Interviewer: What is the target, and where does the binder sit?

Designer: It is the ELMO domain of bovine ELMO domain-containing protein 1. A 93-residue helical minibinder lies across several of its helices and the neighbouring loops. All structures and binding effects here come from computation, not measurement.

Interviewer: The target sequence is: QHEEMLLKLWKFLKPNTPLESRISKQWCEIGFQGDDPKTDFRGMGLLGLYNLQYFAERDAAAAQQVLSDSLHPKCSKFSKAEWEKKRMDKAIGYSFAIVGINITDLAYNLLVSGALKTHFYNIAPEAPTLSHFQQTFCYLMHEFHKFWIEEDPMDIMEFNRVREKFRKRIIKQL

The starting binder, our first lead, is: MYEDIVRIRRLLREGKREELKELLESLLRTSFQAARAGEEEHIFAWEFFLIILIQFEVGMDDEIMDNILEYFERKAKEGKLGVEEVRRYVFGN

Co-folded model of the target and the binder:
């Protein structure tokens, strides 16, 4: 179940790089913090994994582009020396997988609060489904990536600030 | 709502996973259609059942799911199950 989903996620994001084992340092290449992605799921169980796999499967090129941009950001606020130091310390950009989990949390909060009501009435013929929720996730993932680039933060330590600002912007649009 | 949660918990405890999925899908469909047709009292219901269905489909641990549903069952019996109760328990707030 969730291990199959993790393996699918890897395949869609890194089709030319075989995963050496289910527990591996390779997972950091797509933004997980340790050797075992299960330790990065908080508050949402496996929903974050489902959403990330859906995103990567549905539009692998876009997911790969978001991943690439997250690993190799260009921040205009850094001098050349500062950029090289940040790259060496792996402090630049955001963690693709961790952001995906956080965007899942945002989408779930929007659902629970009723903010997605009108949207689902418009797109669901009979009843909303997991897929409809996952489509909302994909939209938010794309929009957050654009927003992160627009905000041009100094490093990942600004994540909570940028996420909260994004949340407020999305709520106003709904 | 109370009776529906009792039924959901029974099927979960009995390991009747396909029957549970069918029940959740039916409850969601019925309440969603009613709310969409203007019966506003069903808005919370379809959101609630969708949340439970999502958690079930992503493979939430059965013991954890039953503990959450026990809280919701108690609140529903008291007539106090609403958005804040769902947010608090599902997100650990």
């Amino acid at each position: 179940q969730h291990e199959e989903m993790l393996l699918k996620l890897w395949k869609f994001l890194k089709p030319n790089t075989p995963l050496e084992s289910r527990i591996s340092k390779q997972w950091c290449e797509i933004g997980f913090q340790g050797d075992d992605p299960k330790t990065d799921f908080r508050g949402m169980g496996l929903l974050g994994l489902y959403n990330l796999q859906y995103f990567a499967e549905r539009d692998a090129a876009a997911a790969q582009q978001v991943l690439s941009d997250s690993l190799h950001p260009k921040c205009s606020k850094f001098s050349k020396a500062e950029w090289e130091k940040k790259r060496m310390d792996k402090a630049i950009g955001y963690s693709f997988a961790i952001v995906g989990i956080n965007i899942t949390d945002l989408a779930y909060n929007l659902l629970v609060s009723g903010a997605l009501k009108t949207h689902f009435y418009n797109i669901a013929p009979e009843a909303p489904t997991l897929s409809h929720f996952q489509q909302t996730f994909c939209y938010l993932m794309h929009e957050f990536h654009k927003f992160w680039i627009e905000e041009d933060p100094m490093d990942i330590m600004e994540f909570n600030r940028v996420r909260e600002k994004f949340r407020k912007r999305i709520i106003k649009q709904l | 709502m109370y009776e529906d949660i009792v039924r959901i918990r029974r099927l979960l405890r009995e390991g009747k996973r396909e029957e549970l999925k069918e029940l959740l899908e039916s409850l969601l469909r019925t309440s969603f259609q009613a709310a969409r047709a203007g019966e506003e009292e069903h808005i919370f219901a379809w959101e609630f059942f969708l949340i439970i269905l999502i958690q079930f489909e992503v493979g939430m641990d059965d013991e954890i799911m039953d503990n959450i549903l026990e809280y919701f069952e108690r609140k529903a019996k008291e007539g106090k199950l609403g958005v804040e109760e769902v947010r608090r328990y599902v997100f650990g707030n």

Each mutant is built on the current lead and compared with it. Would valine in place of Ala35, leucine in place of Arg36 and glutamate in place of Trp46 give me a better binder?

Designer: No, a far worse one is predicted. In the lead, Arg36 hydrogen-bonds to the target's backbone, and Trp46 rests against target Lys117, Phe120, Tyr121 and Pro128. Losing either could be costly, but the mutant has no reliable modelled placement, so the cause is uncertain.

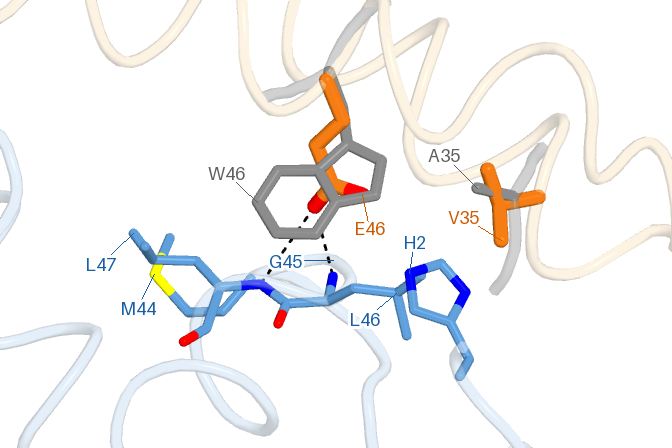
Glutamate in place of Trp46 and valine in place of Ala35 near target Met44 and Leu47, with the old binder overlaid on the new pose (old side chains gray, new orange, target blue). Here and below, any dashes link polar atoms that lie close in one sampled model; some don't hold up in repeat predictions, and the text doesn't count them.

Interviewer: What's the binding outcome of aspartate in place of Ile43 and phenylalanine in place of Leu50?

Designer: A predicted improvement, making this the current lead. Ile43 simply leaned on target Lys117, whereas Asp43 adds a salt bridge to it and a hydrogen bond to target Tyr121. Phe50 keeps leucine's partners, target Leu111, Phe120, Pro128 and Thr129, perhaps filling the space better. Either mutation could be responsible.

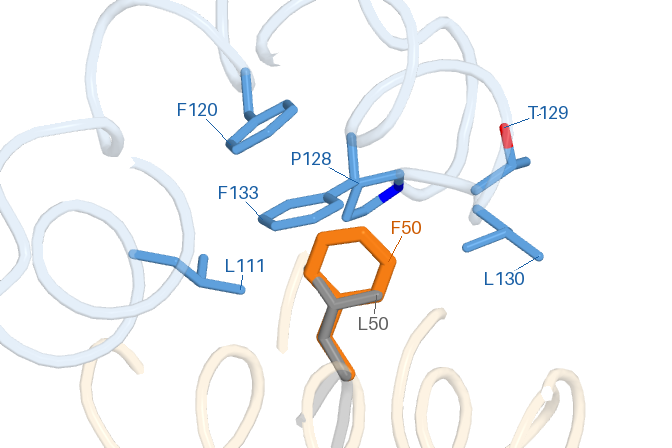
Phenylalanine in place of Leu50, among target Leu111, Phe120, Pro128 and Phe133.

Interviewer: Is binding enhanced by arginine in place of Gln33, valine in place of Ile51 and leucine in place of Val86?

Designer: No, predicted binding is essentially unaltered. Position 33 makes little contact either way, and Leu86 still meets target Val112. The shorter Val51 keeps target Tyr108 but no longer reaches Leu111 or Val112.

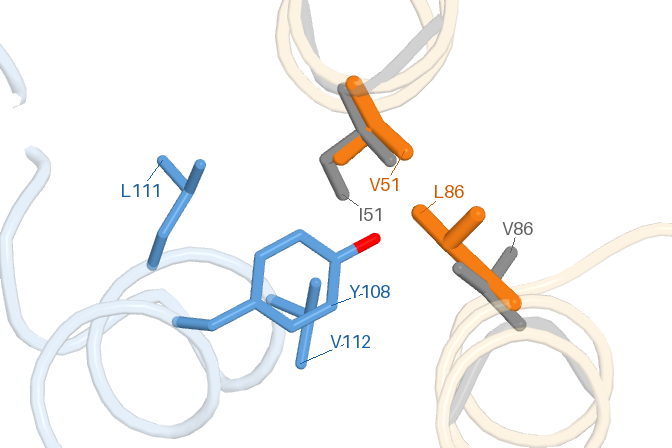
Valine in place of Ile51 and leucine in place of Val86, beside target Tyr108 and Val112.

Interviewer: Tell me whether tyrosine in place of Phe32, arginine in place of Gln33 and serine in place of Val58 affect binding.

Designer: They seem to: predicted binding weakens. Val58 touched target Leu46, Leu47, Tyr50 and Leu130, while serine keeps only Leu47. Tyr32 gains hydrogen bonds to the target's backbone, and Arg33 pairs with target Glu126. Polar groups must shed water to make such bonds, so these may not repay the lost hydrophobic contact.

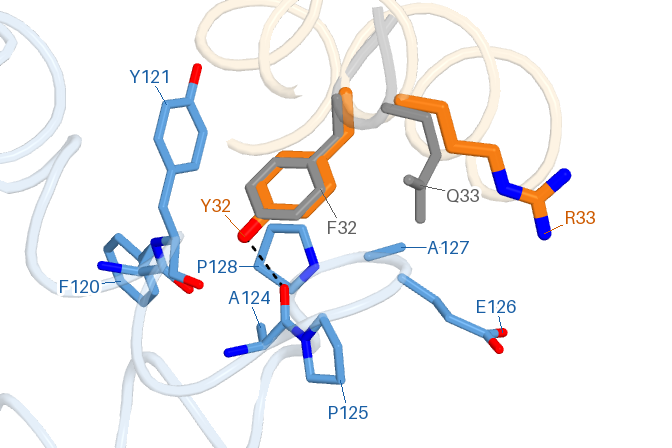
Tyrosine in place of Phe32 and arginine in place of Gln33, near target Tyr121 and Glu126.

Interviewer: Would ordering asparagine in place of Gln33, methionine in place of Ala35 and phenylalanine in place of Arg36 get me a better binder?

Designer: No, an equivalent one is expected. Phe36 stays against target Tyr121 without arginine's hydrogen bonds. Met35 reaches target Lys117, possibly compensating, while Asn33 remains peripheral.

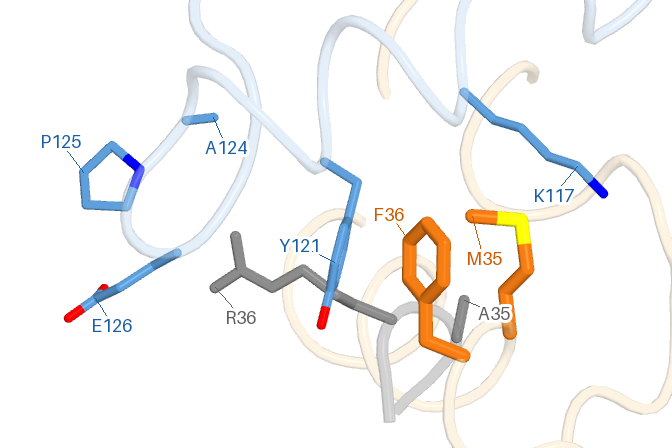
Phenylalanine in place of Arg36 and methionine in place of Ala35, near target Lys117 and Tyr121.

Interviewer: What comes of asparagine in place of Asp43, arginine in place of Glu47 and lysine in place of Val58?

Designer: No meaningful shift in predicted binding. Asn43 gives up the salt bridge but still bonds to target Tyr121, and Arg47 adds a hydrogen bond to the backbone of target Val112. Lys58 retains most of valine's partners, probably through its long hydrocarbon stem.

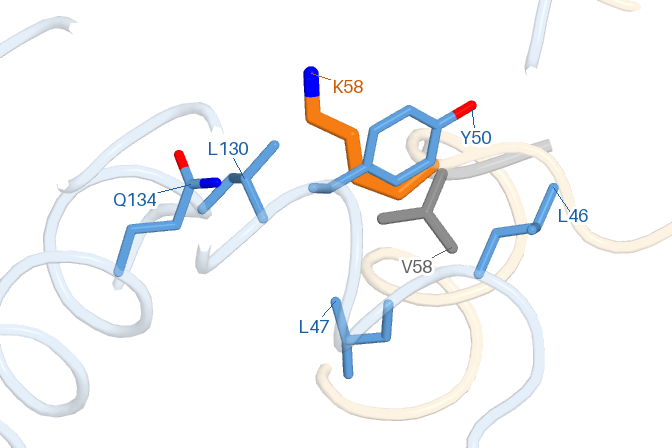
Lysine in place of Val58, beside target Leu47, Tyr50 and Leu130.

Interviewer: Is binding enhanced by leucine in place of Ile54?

Designer: Yes, predicted binding is enhanced, and this becomes the current lead. Leu54 keeps target Leu130 and Phe133 but leaves Leu47, while binder Gln55, Met60 and Val90 all gain contact with target Met44. Leucine is the same size as isoleucine, so its different branching may let the helix settle more comfortably.

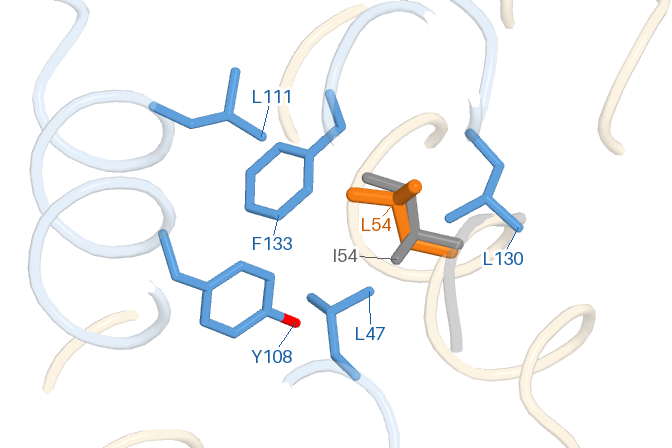
Leucine in place of Ile54, near target Leu47, Leu130 and Phe133.

Interviewer: Tell me whether leucine in place of Arg87 affects binding.

Designer: It doesn't appear to in the predictions. A hydrogen bond to target Asn109 gives way to packing against Asn109 and Val112, apparently an even trade.

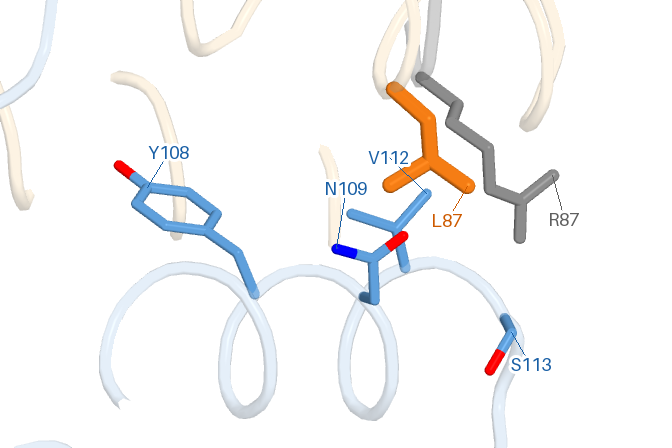
Leucine in place of Arg87, beside target Asn109 and Val112.

Interviewer: Would glutamine in place of Glu57 give me a better binder?

Designer: No, a worse one is predicted. Glu57 lies against target Leu130, which glutamine only grazes, and binder Trp46 and Ile51 lose some packing. The missing negative charge may matter, but the contacts offer no clear explanation.

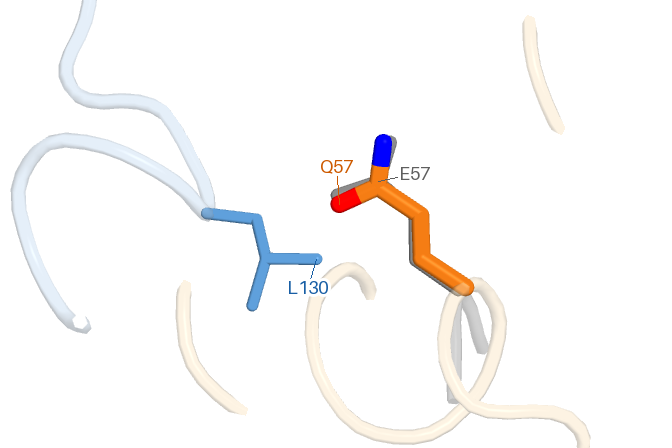
Glutamine in place of Glu57, near target Leu130.

Interviewer: What's the binding outcome of methionine in place of Val90?

Designer: No meaningful computed shift. Valine touches target Met44 and Tyr108, and methionine keeps only Met44. Binder Trp46 and Ile51 lose the same contacts as in the previous mutant, so those losses alone probably don't explain that decline.

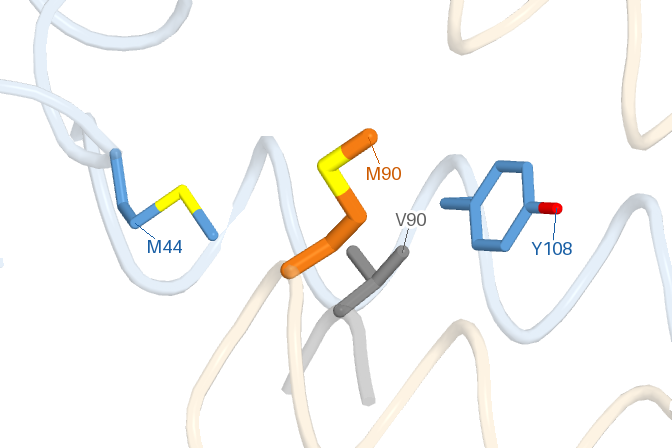
Methionine in place of Val90, near target Met44 and Tyr108.

Interviewer: Is binding enhanced by phenylalanine in place of Trp46, tyrosine in place of Gln55 and isoleucine in place of Val83?

Designer: No, modelled binding is essentially unaltered. The smaller ring at 46 loses target Leu111, Phe120 and the hydrogen bond to Tyr121. Tyr55 adds packing with target Leu47 and Tyr108, which may offset that. Position 83 shifts from target Val112 to Ser113.

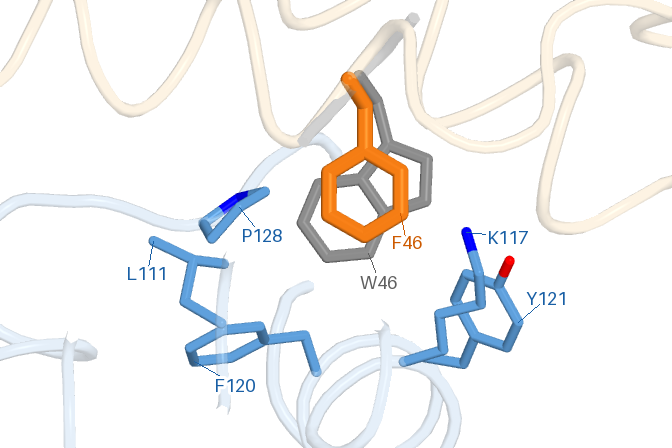
Phenylalanine in place of Trp46, among target Lys117, Tyr121 and Pro128.

Interviewer: Tell me whether alanine in place of Arg29 and asparagine in place of Gly92 affect binding.

Designer: They aren't predicted to. Position 29 only brushes target Glu126 and Ala127 either way, and neither residue at 92 makes lasting contact.

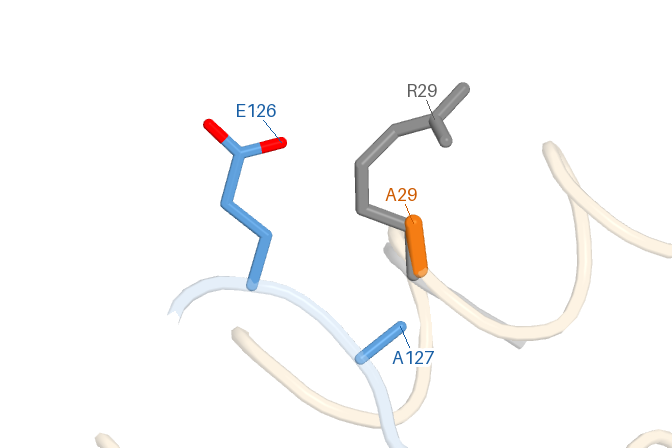
Alanine in place of Arg29, near target Glu126 and Ala127.

Interviewer: Would ordering methionine in place of Arg29 and histidine in place of Phe91 improve on what I have?

Designer: No, expect an equivalent binder. Met29 settles against target Glu126 and Ala127. Phenylalanine's packing with target Asp105, Tyr108 and Asn109 is exchanged for histidine's hydrogen bonds to Asp105 and Asn109, suggesting this patch accepts either chemistry.

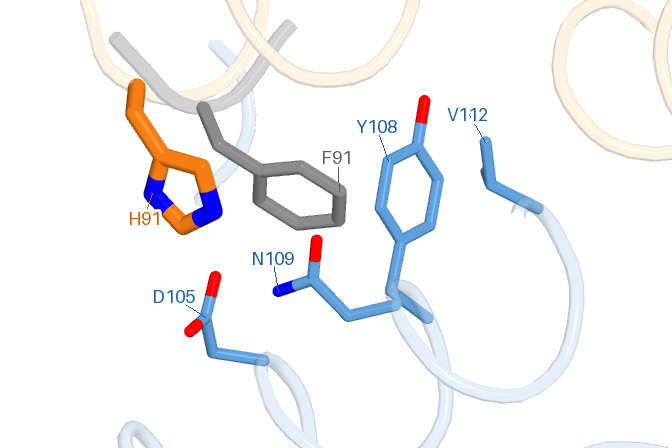
Histidine in place of Phe91, beside target Asp105, Tyr108 and Asn109.

Interviewer: What results from leucine in place of Arg87, glycine in place of Val90 and asparagine in place of Gly92?

Designer: A predicted improvement, and all three enter the current lead. Leu87 trades arginine's hydrogen bond for packing against target Tyr108, Asn109 and Val112. Gly90 largely gives up target Met44 and Tyr108, and Asn92 takes them over. Neither Leu87 nor Asn92 brought a gain in earlier mutants, so glycine's flexibility may let the tail rearrange, though its effect isn't isolated.

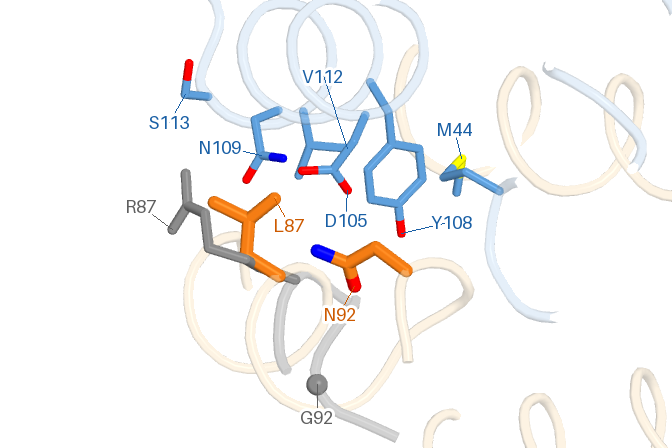
Leucine in place of Arg87 and asparagine in place of Gly92, near target Met44, Tyr108 and Val112.

Interviewer: Is binding enhanced by tryptophan in place of Met60?

Designer: No, computed binding is essentially unaltered. Methionine skims target Gly43 and Leu46, and the much larger ring rests only on Gly43, suggesting there is little here to grip.

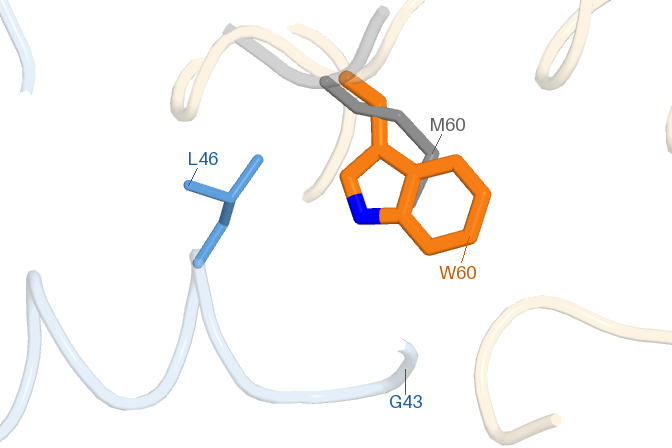
Tryptophan in place of Met60, near target Gly43 and Leu46.

Interviewer: Tell me whether alanine in place of Leu28, arginine in place of Glu47 and tyrosine in place of Ile51 affect binding.

Designer: They don't appear to, as modelled. Ala28 loses most of leucine's contact with target Ala127 and Pro128, while Arg47 adds target Gly114 and a bond to the Val112 backbone. Tyr51 swaps target Leu111 and Val112 for Met44. Gains and losses may cancel.

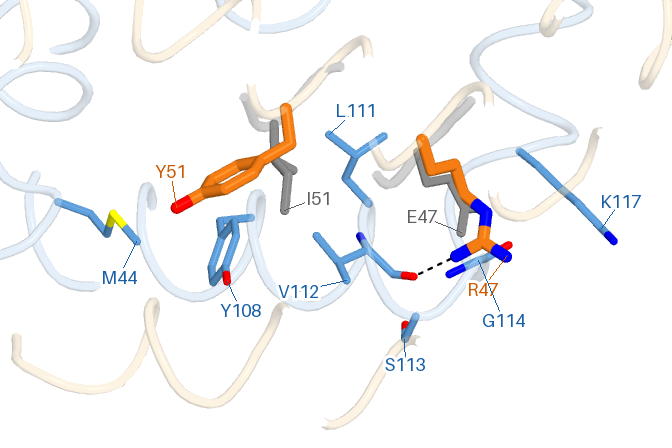
Arginine in place of Glu47 and tyrosine in place of Ile51, near target Met44, Tyr108 and Val112.

Interviewer: Would valine in place of Arg29, methionine in place of Gly90 and serine in place of Phe91 make a better binder?

Designer: No, a comparable one is predicted. Position 29 moves from target Ala127 to Glu126. Ser91 lets go of target Tyr108, but Met90 covers both that residue and target Met44, perhaps making up the difference.

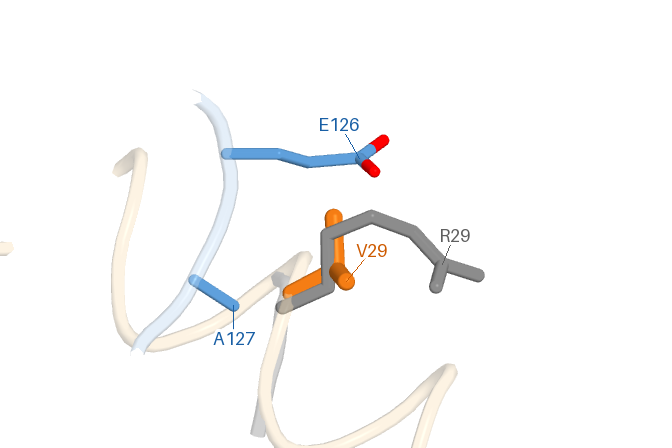
Valine in place of Arg29, beside target Glu126 and Ala127.

Interviewer: What's the outcome of lysine in place of Arg36, arginine in place of Leu87 and glycine in place of Asn92?

Designer: No meaningful shift is predicted. Lys36 keeps the bonds to the backbone of target Tyr121 and Ala124, losing Pro125. Arg87 touches only target Asn109, and Gly92 disengages. The contacts don't explain why these losses cost so little.

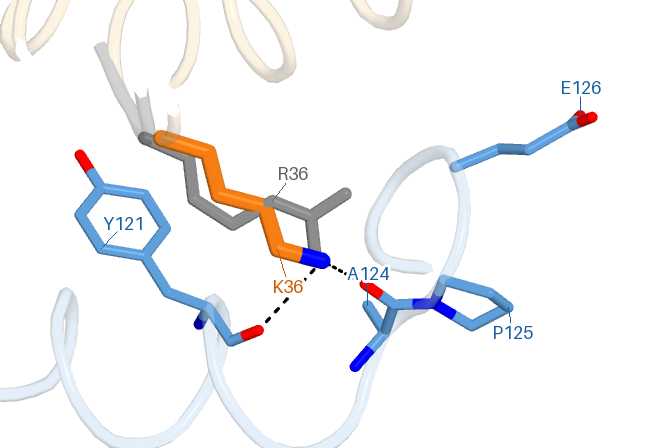
Lysine in place of Arg36, near target Tyr121, Ala124 and Pro125.

Interviewer: Which design comes out best overall?

Designer: The current lead, carrying Asp43, Phe50, Leu54, Leu87, Gly90 and Asn92. Its predicted binding is far better than the starting binder's, and its interface is confidently modelled.

Its sequence is: MYEDIVRIRRLLREGKREELKELLESLLRTSFQAARAGEEEHDFAWEFFFIILLQFEVGMDDEIMDNILEYFERKAKEGKLGVEEVLRYGFNN

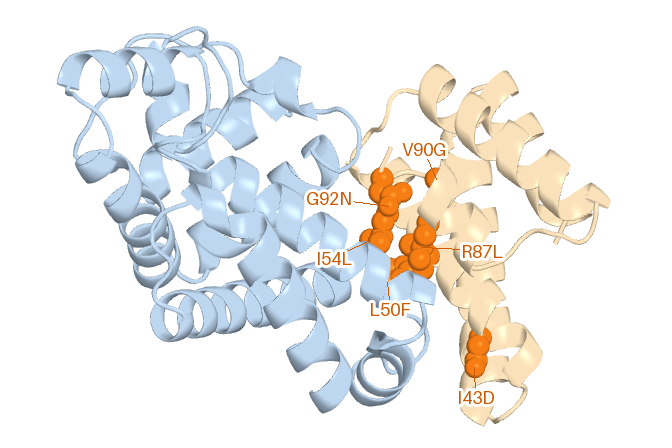
The final complex, with the target pale blue, the binder pale orange and side chains that differ from the start as orange spheres.

Interviewer: So what does this target want from a binder?

Designer: The predictions favor a well-fitted hydrophobic centre. Aromatics at binder positions 32, 46 and 50 gather around target Phe120 and Pro128. Leucine suits position 54 better than isoleucine, beside target Leu130 and Phe133, and position 58 seems to need enough hydrocarbon to cover target Leu47 and Tyr50.

Around that centre, the favored design pairs binder Asp43 with target Lys117 and binder Arg36 with the target's backbone, although both can be replaced in combination with other mutations. Binder Leu87 and the flexible tail cover target Val112, Tyr108 and Met44, where several arrangements fare similarly.

The predictions argue against glutamine at binder position 57. With less certainty, since these mutations came in groups, they also discourage an acidic residue at 46, serine at 58 and tyrosine at 32. Extra hydrogen bonds are no assurance of stronger predicted binding, especially when central packing is lost alongside them.